The target was a protein of the single-strand binding protein family, from Pucciniales.

Target sequence: MSAPLSRGLSHTVRSSIQRNPIQTISTRNYARLTLIGNLVQDARVIERGGDKEPMVALKVATADPLGREAREAGKEPTSSFHDVLSFNAGLNKYLAEFKKGSLVHVQADVRMQPQEQNDPSNYQPAVVRLTLREINKLRNPKTE

Starting minibinder sequence: MNYSEEELEDLEYLAYMVIFRLEENGVEIEPERYDRIMDIVRSFGANAPFSSLLRAVRRFLAQ

Backbone model:
Amino acid sequence: MSAPLSRGLSHTVRSSIQRNPIQTISTRNYARLTLIGNLVQDARVIERGGDKEPMVALKVATADPLGREAREAGKEPTSSFHDVLSFNAGLNKYLAEFKKGSLVHVQADVRMQPQEQNDPSNYQPAVVRLTLREINKLRNPKTE
Amino acid sequence: MNYSEEELEDLEYLAYMVIFRLEENGVEIEPERYDRIMDIVRSFGANAPFSSLLRAVRRFLAQ
Repeated sequence: MSAPLSRGLSHTVRSSIQRNPIQTISTRNYARLTLIGNLVQDARVIERGGDKEPMVALKVATADPLGREAREAGKEPTSSFHDVLSFNAGLNKYLAEFKKGSLVHVQADVRMQPQEQNDPSNYQPAVVRLTLREINKLRNPKTE
Repeated sequence: MNYSEEELEDLEYLAYMVIFRLEENGVEIEPERYDRIMDIVRSFGANAPFSSLLRAVRRFLAQ
């Protein structure tokens, strides 16, 4: 039970004690996302001011799967881009050295930010928030 | 505005999400403006709709 979660998910729901209580491990709801992809830019170090340690932002590209017709036509897959932020000062010293093109395996907590849908003809897309929890660098970028 | 440390970190994340979205749309934001953007986001709270945050920060930047 050492995986802290960001606020805003139903992980604040308290377990109820049943009529015949059985003391079990406390479970909390959460959402976790796993990515394997390439950094599209060097890790971005962001100073936070005051006495706070810097944070790091990563942008990870993953290839979107192709349908059969697109594959047979020889089309290249499009990419999805994921912004992942880290507030972990120890990990951030390591992350600050990550370069564009690094292949990474990321685990992040997922949260959806509320959105207003004020115009039914103009849908507002979901806003996804990813907080870095674990990362492994699988491969450095290739030289030239 | 009596936020815990976790709530303040959450609001800070949200403020940087707003900044990144605006940068993706071609808006350049001077780093000295970041503190004021933080204040705007804090005034709305962590559960504010993202579009409301974007609108408020855009209005600030247009001044």

All structures and changes in binding described here were computed from modelled complexes rather than measured.

## Mutant 1: positions 12 and 20

The binder substitutions p.Glu12Tyr + p.Phe20Met, both in helix 1, left predicted affinity about unchanged. Tyr12 traded salt bridges with target Arg48 and Lys52 for a hydrogen bond to the Arg48 backbone and packing against target Met55. Phe20 had rested on target Ile46, Ala57 and Leu85, whereas Met20 made only glancing contacts. Gains and losses may have cancelled, and the starting sequence remained the working design.

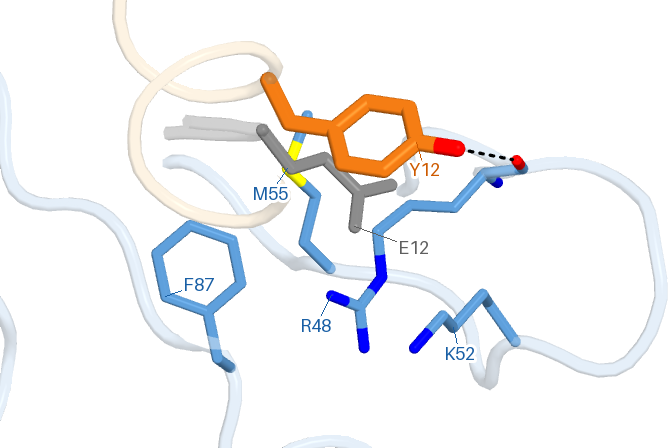
Binder p.Glu12Tyr, with the old side chain gray and the new one orange, beside target Arg48, Lys52, Met55 and Phe87 in blue. Only one of the repeated predictions is pictured each time, with dashes for its possible hydrogen bonds; the text follows the consensus of the predictions, so the two can differ.

## Mutant 2: positions 7, 24 and 51

The combination p.Glu7Arg + p.Glu24Tyr + p.Ser51Ala came out behind in the prediction and was dropped. In the binder, Glu7 had lacked a steady partner, Glu24 had formed a salt bridge with target Lys59, and Ser51 in helix 3 had made a backbone hydrogen bond to target Gln115. The mutant could not be placed reliably on the target, so losing the salt bridge is only a possible explanation.

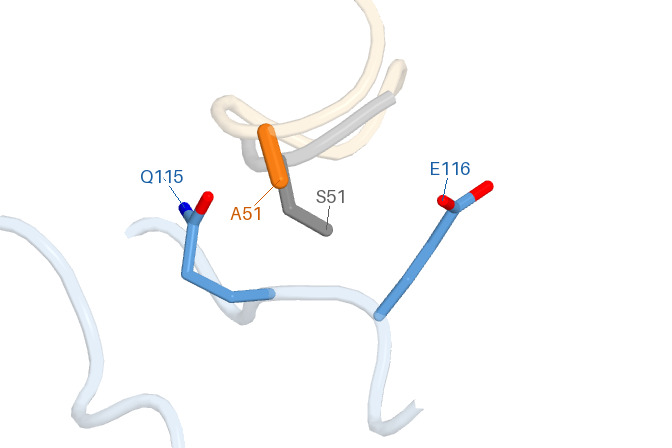
Binder p.Ser51Ala with target Gln115 and Glu116.

## Mutant 3: position 49

The substitution p.Pro49Tyr, in the loop before helix 3, was predicted to be harmless but brought no gain and was not kept. Tyrosine retained proline's packing against target Gln115 and Glu116 and also reached Pro114. Binder Ser52 lost its hydrogen bond to target Glu116, perhaps offsetting the added contact.

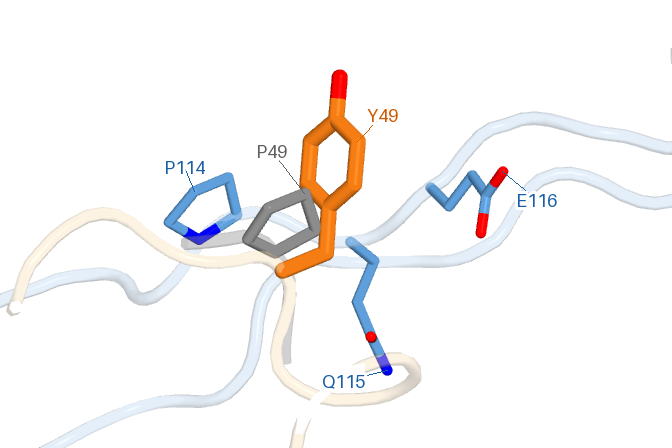
Binder p.Pro49Tyr beside target Pro114, Gln115 and Glu116.

## Mutant 4: position 20

With p.Phe20Tyr, the binder came out level in the prediction, so Phe20 stayed. The new hydroxyl allowed a hydrogen bond to target Lys59, but the ring no longer lay against target Ile46, Ala57 and Leu85. A polar contact seems to have replaced hydrophobic packing of similar worth.

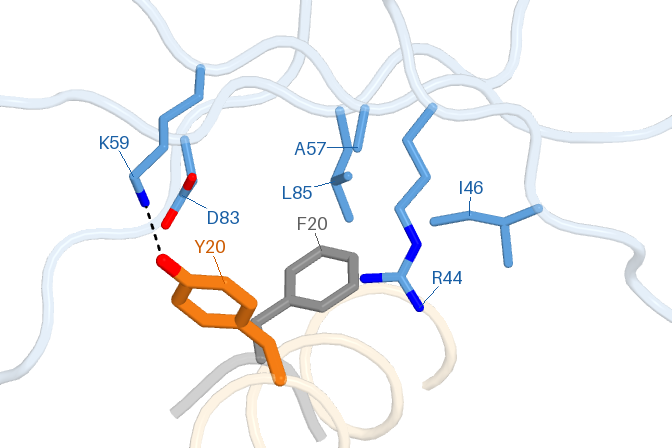
Binder p.Phe20Tyr among target Ile46, Ala57, Lys59 and Leu85.

## Mutant 5: positions 13 and 34

Predicted affinity for p.Tyr13Trp + p.Tyr34Ile was higher, and both substitutions entered the working design. In helix 1, Trp13 preserved tyrosine's packing against target Leu85, Phe87, Arg129 and Leu130, along with the hydrogen bond to the Leu130 backbone. In helix 2, Ile34 gave up a hydrogen bond to target Arg44 and found no steady partner, while binder Glu6 gained a salt bridge with target Arg111. An indole offers a broad face and a hydrogen bond donor, which plausibly suited this patch, but neither substitution was tested alone.

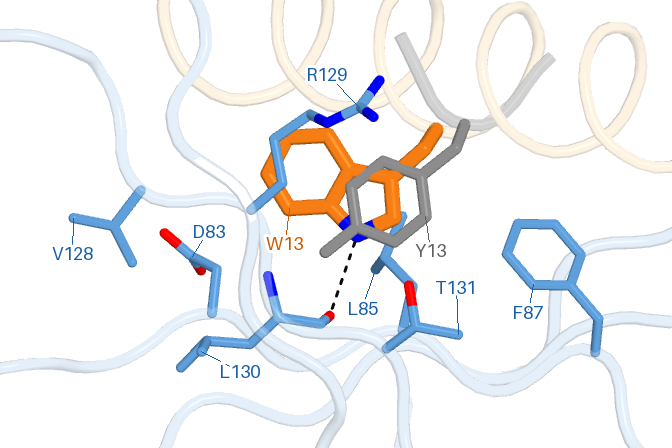
Binder p.Tyr13Trp with target Leu85, Phe87, Arg129, Leu130 and Thr131.

## Mutant 6: positions 49 and 50

The pair p.Pro49Leu + p.Phe50Gly was predicted to be harmful and was set aside. Phe50, at the start of helix 3, had packed against target Val127 and shared a backbone hydrogen bond with Pro114. Gly50 merely grazed target Glu116, although Leu49 made backbone hydrogen bonds with target Pro114 and Glu116. The binder shifted, and its Trp13 lost the bond to target Leu130. Glycine's flexibility and missing side chain may have contributed, but so may the leucine.

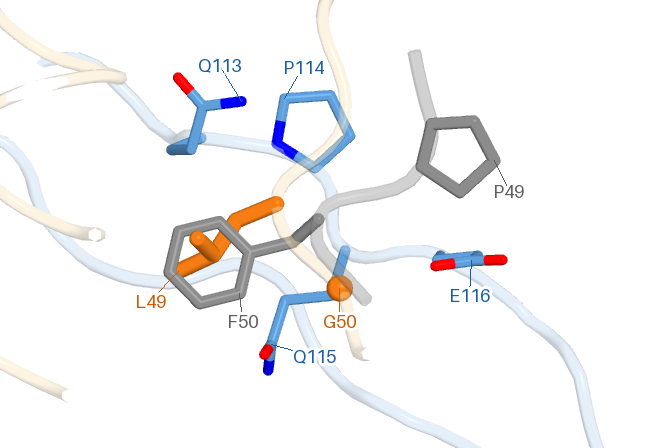
Binder p.Pro49Leu + p.Phe50Gly near target Gln113 to Glu116, with the old binder laid onto the new pose.

## Mutant 7: position 23

The helix 1 substitution p.Glu23Gln came out ahead in the prediction and was carried forward. Glu23 had formed a salt bridge with target Arg44, and the neutral glutamine packed against that arginine instead. Binder Tyr16 gained packing with target Arg48 and Phe87, and binder Trp13 gained a hydrogen bond to target Thr131, though some other contacts lapsed. Salt bridges carry a cost in shedding water, so this one may have been worth little.

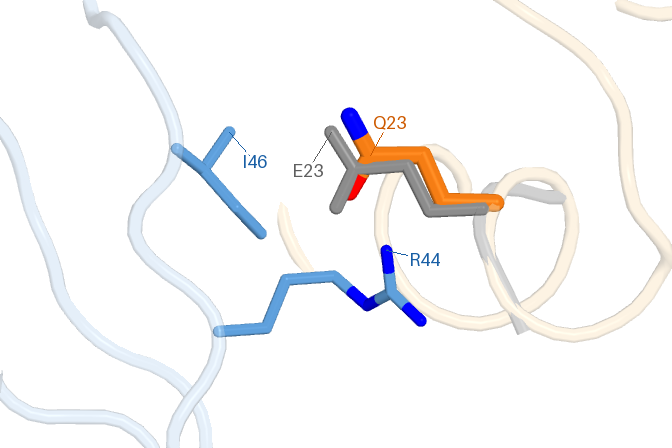
Binder p.Glu23Gln beside target Arg44 and Ile46, with the old binder superimposed on the new pose.

## Mutant 8: positions 16, 19 and 47

For p.Tyr16Asp + p.Ile19Val + p.Asn47His, predicted affinity was far lower, and none was retained. In helix 1, Asp16 gained a salt bridge with target Arg48 but lost tyrosine's contact with target Ile46, which Val19 still touched. In the loop, His47 lost asparagine's packing and backbone hydrogen bond with target Glu116. Removing the aromatic ring or loosening the loop could each have been costly, and their effects could not be separated.

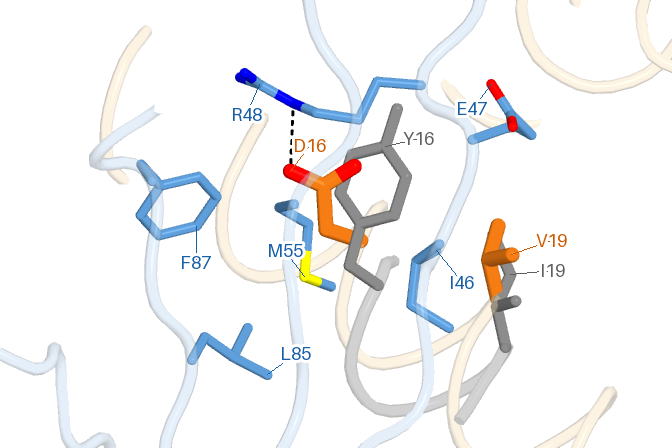
Binder p.Tyr16Asp + p.Ile19Val with target Ile46, Arg48, Met55 and Phe87.

## Mutant 9: position 17

On its own, p.Met17Arg came out far behind in the prediction and was discarded. Met17, in helix 1, had lain against target Asp83 and Leu85. Arginine met target Val127 instead of pairing with the aspartate, and binder Arg21 lost its own salt bridge to that Asp83. The site probably tolerated charge poorly, despite having an acid close by.

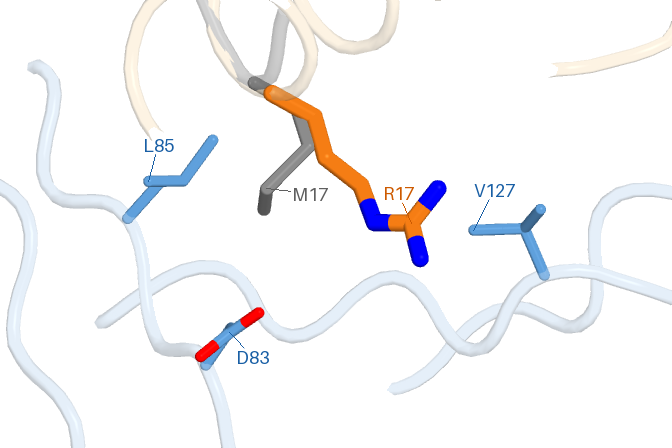
Binder p.Met17Arg among target Asp83, Leu85 and Val127.

## Mutant 10: position 47

The loop substitution p.Asn47Tyr was predicted to be helpful and joined the working design. Tyr47 kept the backbone hydrogen bond with target Glu116, while its packing moved from that residue to target Pro114. Aromatic rings stack well on proline, a likely source of the gain since no other contacts changed.

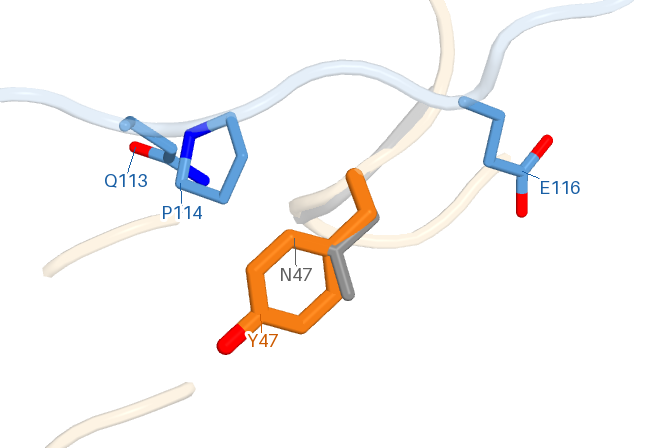
Binder p.Asn47Tyr with target Gln113, Pro114 and Glu116.

## Mutant 11: position 34

Introducing p.Ile34Met lowered predicted affinity, so isoleucine stayed. In the working design, Ile34 had by now settled against target Glu47, whereas methionine only brushed target Glu47, Arg48 and Gly49. The stiffer, branched side chain may have held this helix 2 contact more steadily.

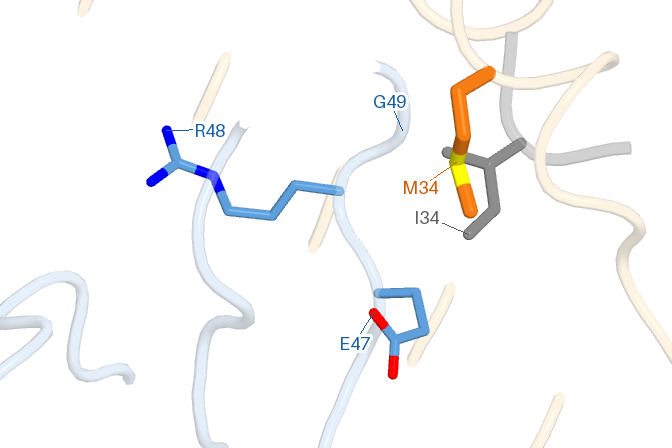
Binder p.Ile34Met near target Glu47, Arg48 and Gly49.

## Mutant 12: positions 17 and 47

Together, p.Met17Val + p.Tyr47Gly were predicted to be very harmful and were not adopted. Val17 touched target Arg129 in place of Asp83 and Leu85. Gly47 lost both the packing against target Pro114 and the backbone hydrogen bond with target Glu116. Helix 1 and the loop were disturbed at once, so neither substitution could take all the blame.

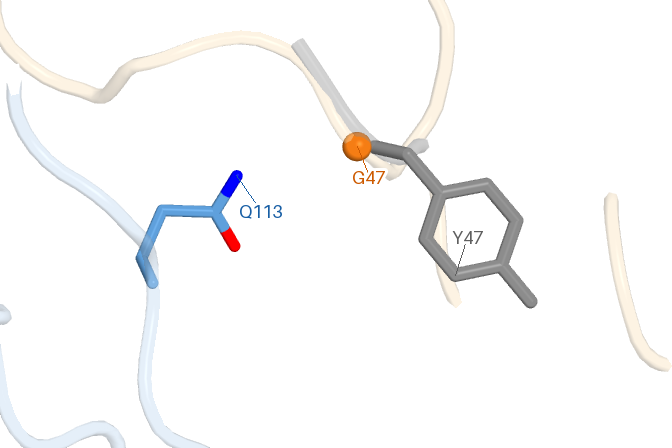
Binder p.Tyr47Gly near target Gln113, with the old binder overlaid on the new pose.

## Mutant 13: position 49

Tested alone, p.Pro49Leu came out behind in the prediction, leaving the working design unchanged. Pro49 had only skimmed the target, and leucine packed against target Gln124. Farther away, binder Glu12 lost its salt bridge with target Lys52 and binder Ile34 left target Glu47, while other contacts formed. These mixed changes did not clearly explain the result.

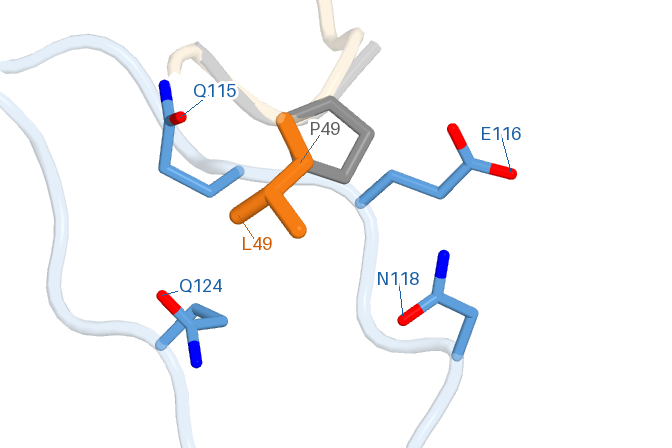
Binder p.Pro49Leu with target Gln115, Glu116, Asn118 and Gln124.

## Mutant 14: position 50

With p.Phe50Val, predicted affinity was lower, and phenylalanine was retained. Both residues made the same backbone hydrogen bond to target Gln115, so the contacts did not account for the loss. Valine is smaller and less suited to helices, and might have supported helix 3 less well.

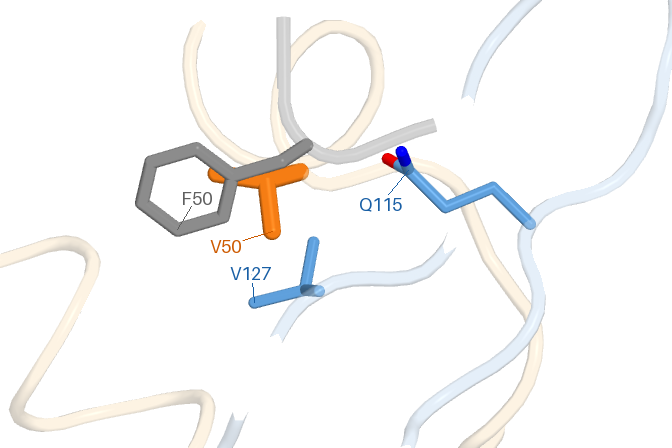
Binder p.Phe50Val beside target Gln115 and Val127.

## Mutant 15: position 17

The substitution p.Met17Leu gave higher predicted affinity and was adopted. Leucine stayed against target Asp83 but no longer reached Leu85. Nearby, binder Trp13 gained packing with target Phe87 and Leu130, and binder Leu14 with target Val127. An uncharged, helix-friendly side chain less flexible than methionine may have helped its neighbours settle.

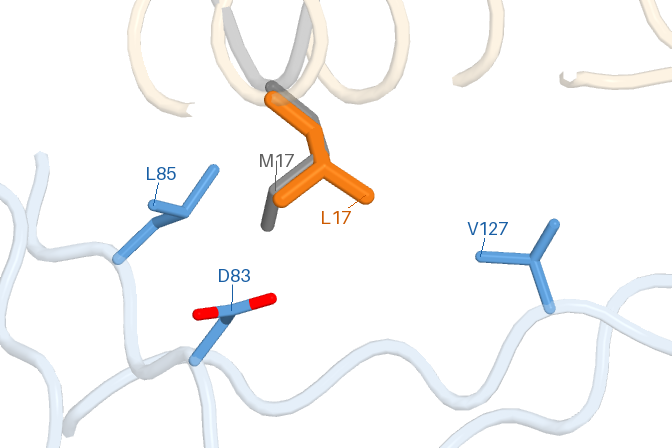
Binder p.Met17Leu among target Asp83, Leu85 and Val127.

## Mutant 16: positions 31, 46 and 49

The combination p.Pro31Val + p.Ala46Pro + p.Pro49Leu came out ahead in the prediction and became the working design. Val31 in helix 2 kept the contact with target Glu47, and Pro46 kept the backbone hydrogen bond to target Gln113. Leu49 packed against target Gln115 and Glu116 as well as Gln124. Because Leu49 alone had been unfavorable in an earlier background, its companions may have outweighed it or changed its setting, perhaps through Pro46 stiffening the loop.

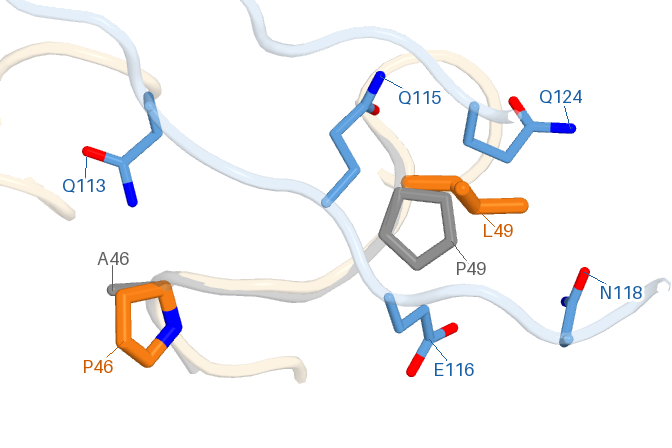
Binder p.Ala46Pro + p.Pro49Leu with target Gln113, Gln115, Glu116 and Gln124.

## Mutant 17: position 47

The substitution p.Tyr47Ala was predicted to be strongly harmful and was rejected. Alanine kept neither tyrosine's packing against target Pro114 nor its backbone hydrogen bond with target Glu116. Binder Glu12 also lost its salt bridges with target Arg48 and Lys52, suggesting that the ring had helped position more than its own loop.

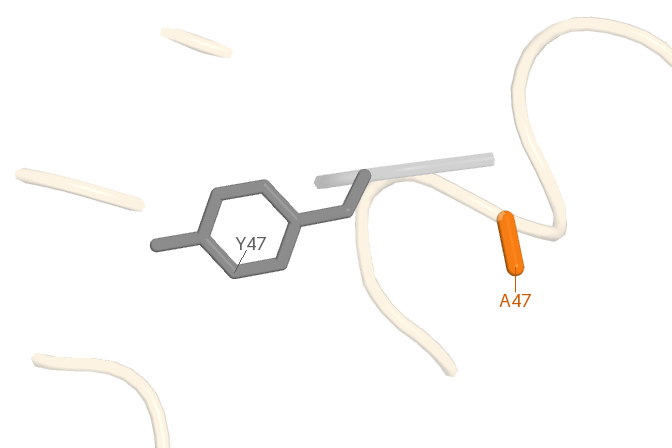
Binder p.Tyr47Ala, with the old binder laid onto the new pose and no target residue near enough to draw.

## The resulting design and the target's preferences

The best design was mutant 16, which came out far ahead of the start in the prediction and had a confidently modelled interface. It carried p.Tyr13Trp + p.Met17Leu + p.Glu23Gln + p.Pro31Val + p.Tyr34Ile + p.Ala46Pro + p.Asn47Tyr + p.Pro49Leu.

Final sequence: MNYSEEELEDLEWLAYLVIFRLQENGVEIEVERIDRIMDIVRSFGPYALFSSLLRAVRRFLAQ

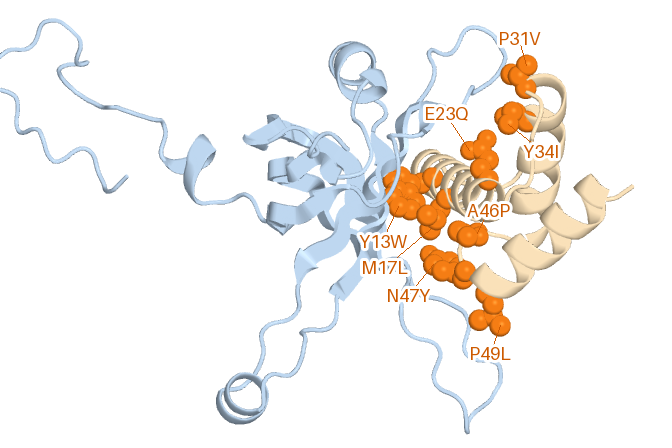
The final complex, with the target pale blue, the binder pale orange and side chains that differ from the start shown as orange spheres.

The predictions favored a helix 1 that laid aromatic side chains across the target's strands, with Trp13 on target Leu85 and Phe87, Tyr16 on target Ile46 and Met55, and Phe20 near target Ala57 and Lys59, where tyrosine also served. Single substitutions supported leucine at binder position 17 and neutral glutamine at 23. Around them, binder acids at 6, 10, 12 and 24 paired with target arginines and lysines.

Against the target's Gln113 to Glu116 stretch, the predictions favored backbone hydrogen bonds, an aromatic ring at binder position 47 facing target Pro114, and phenylalanine over valine at binder position 50. In helix 2, they preferred isoleucine to methionine at 34. They most clearly disfavored arginine at 17 and a very small residue at 47, with less direct evidence against aspartate at 16 and glycine at 50.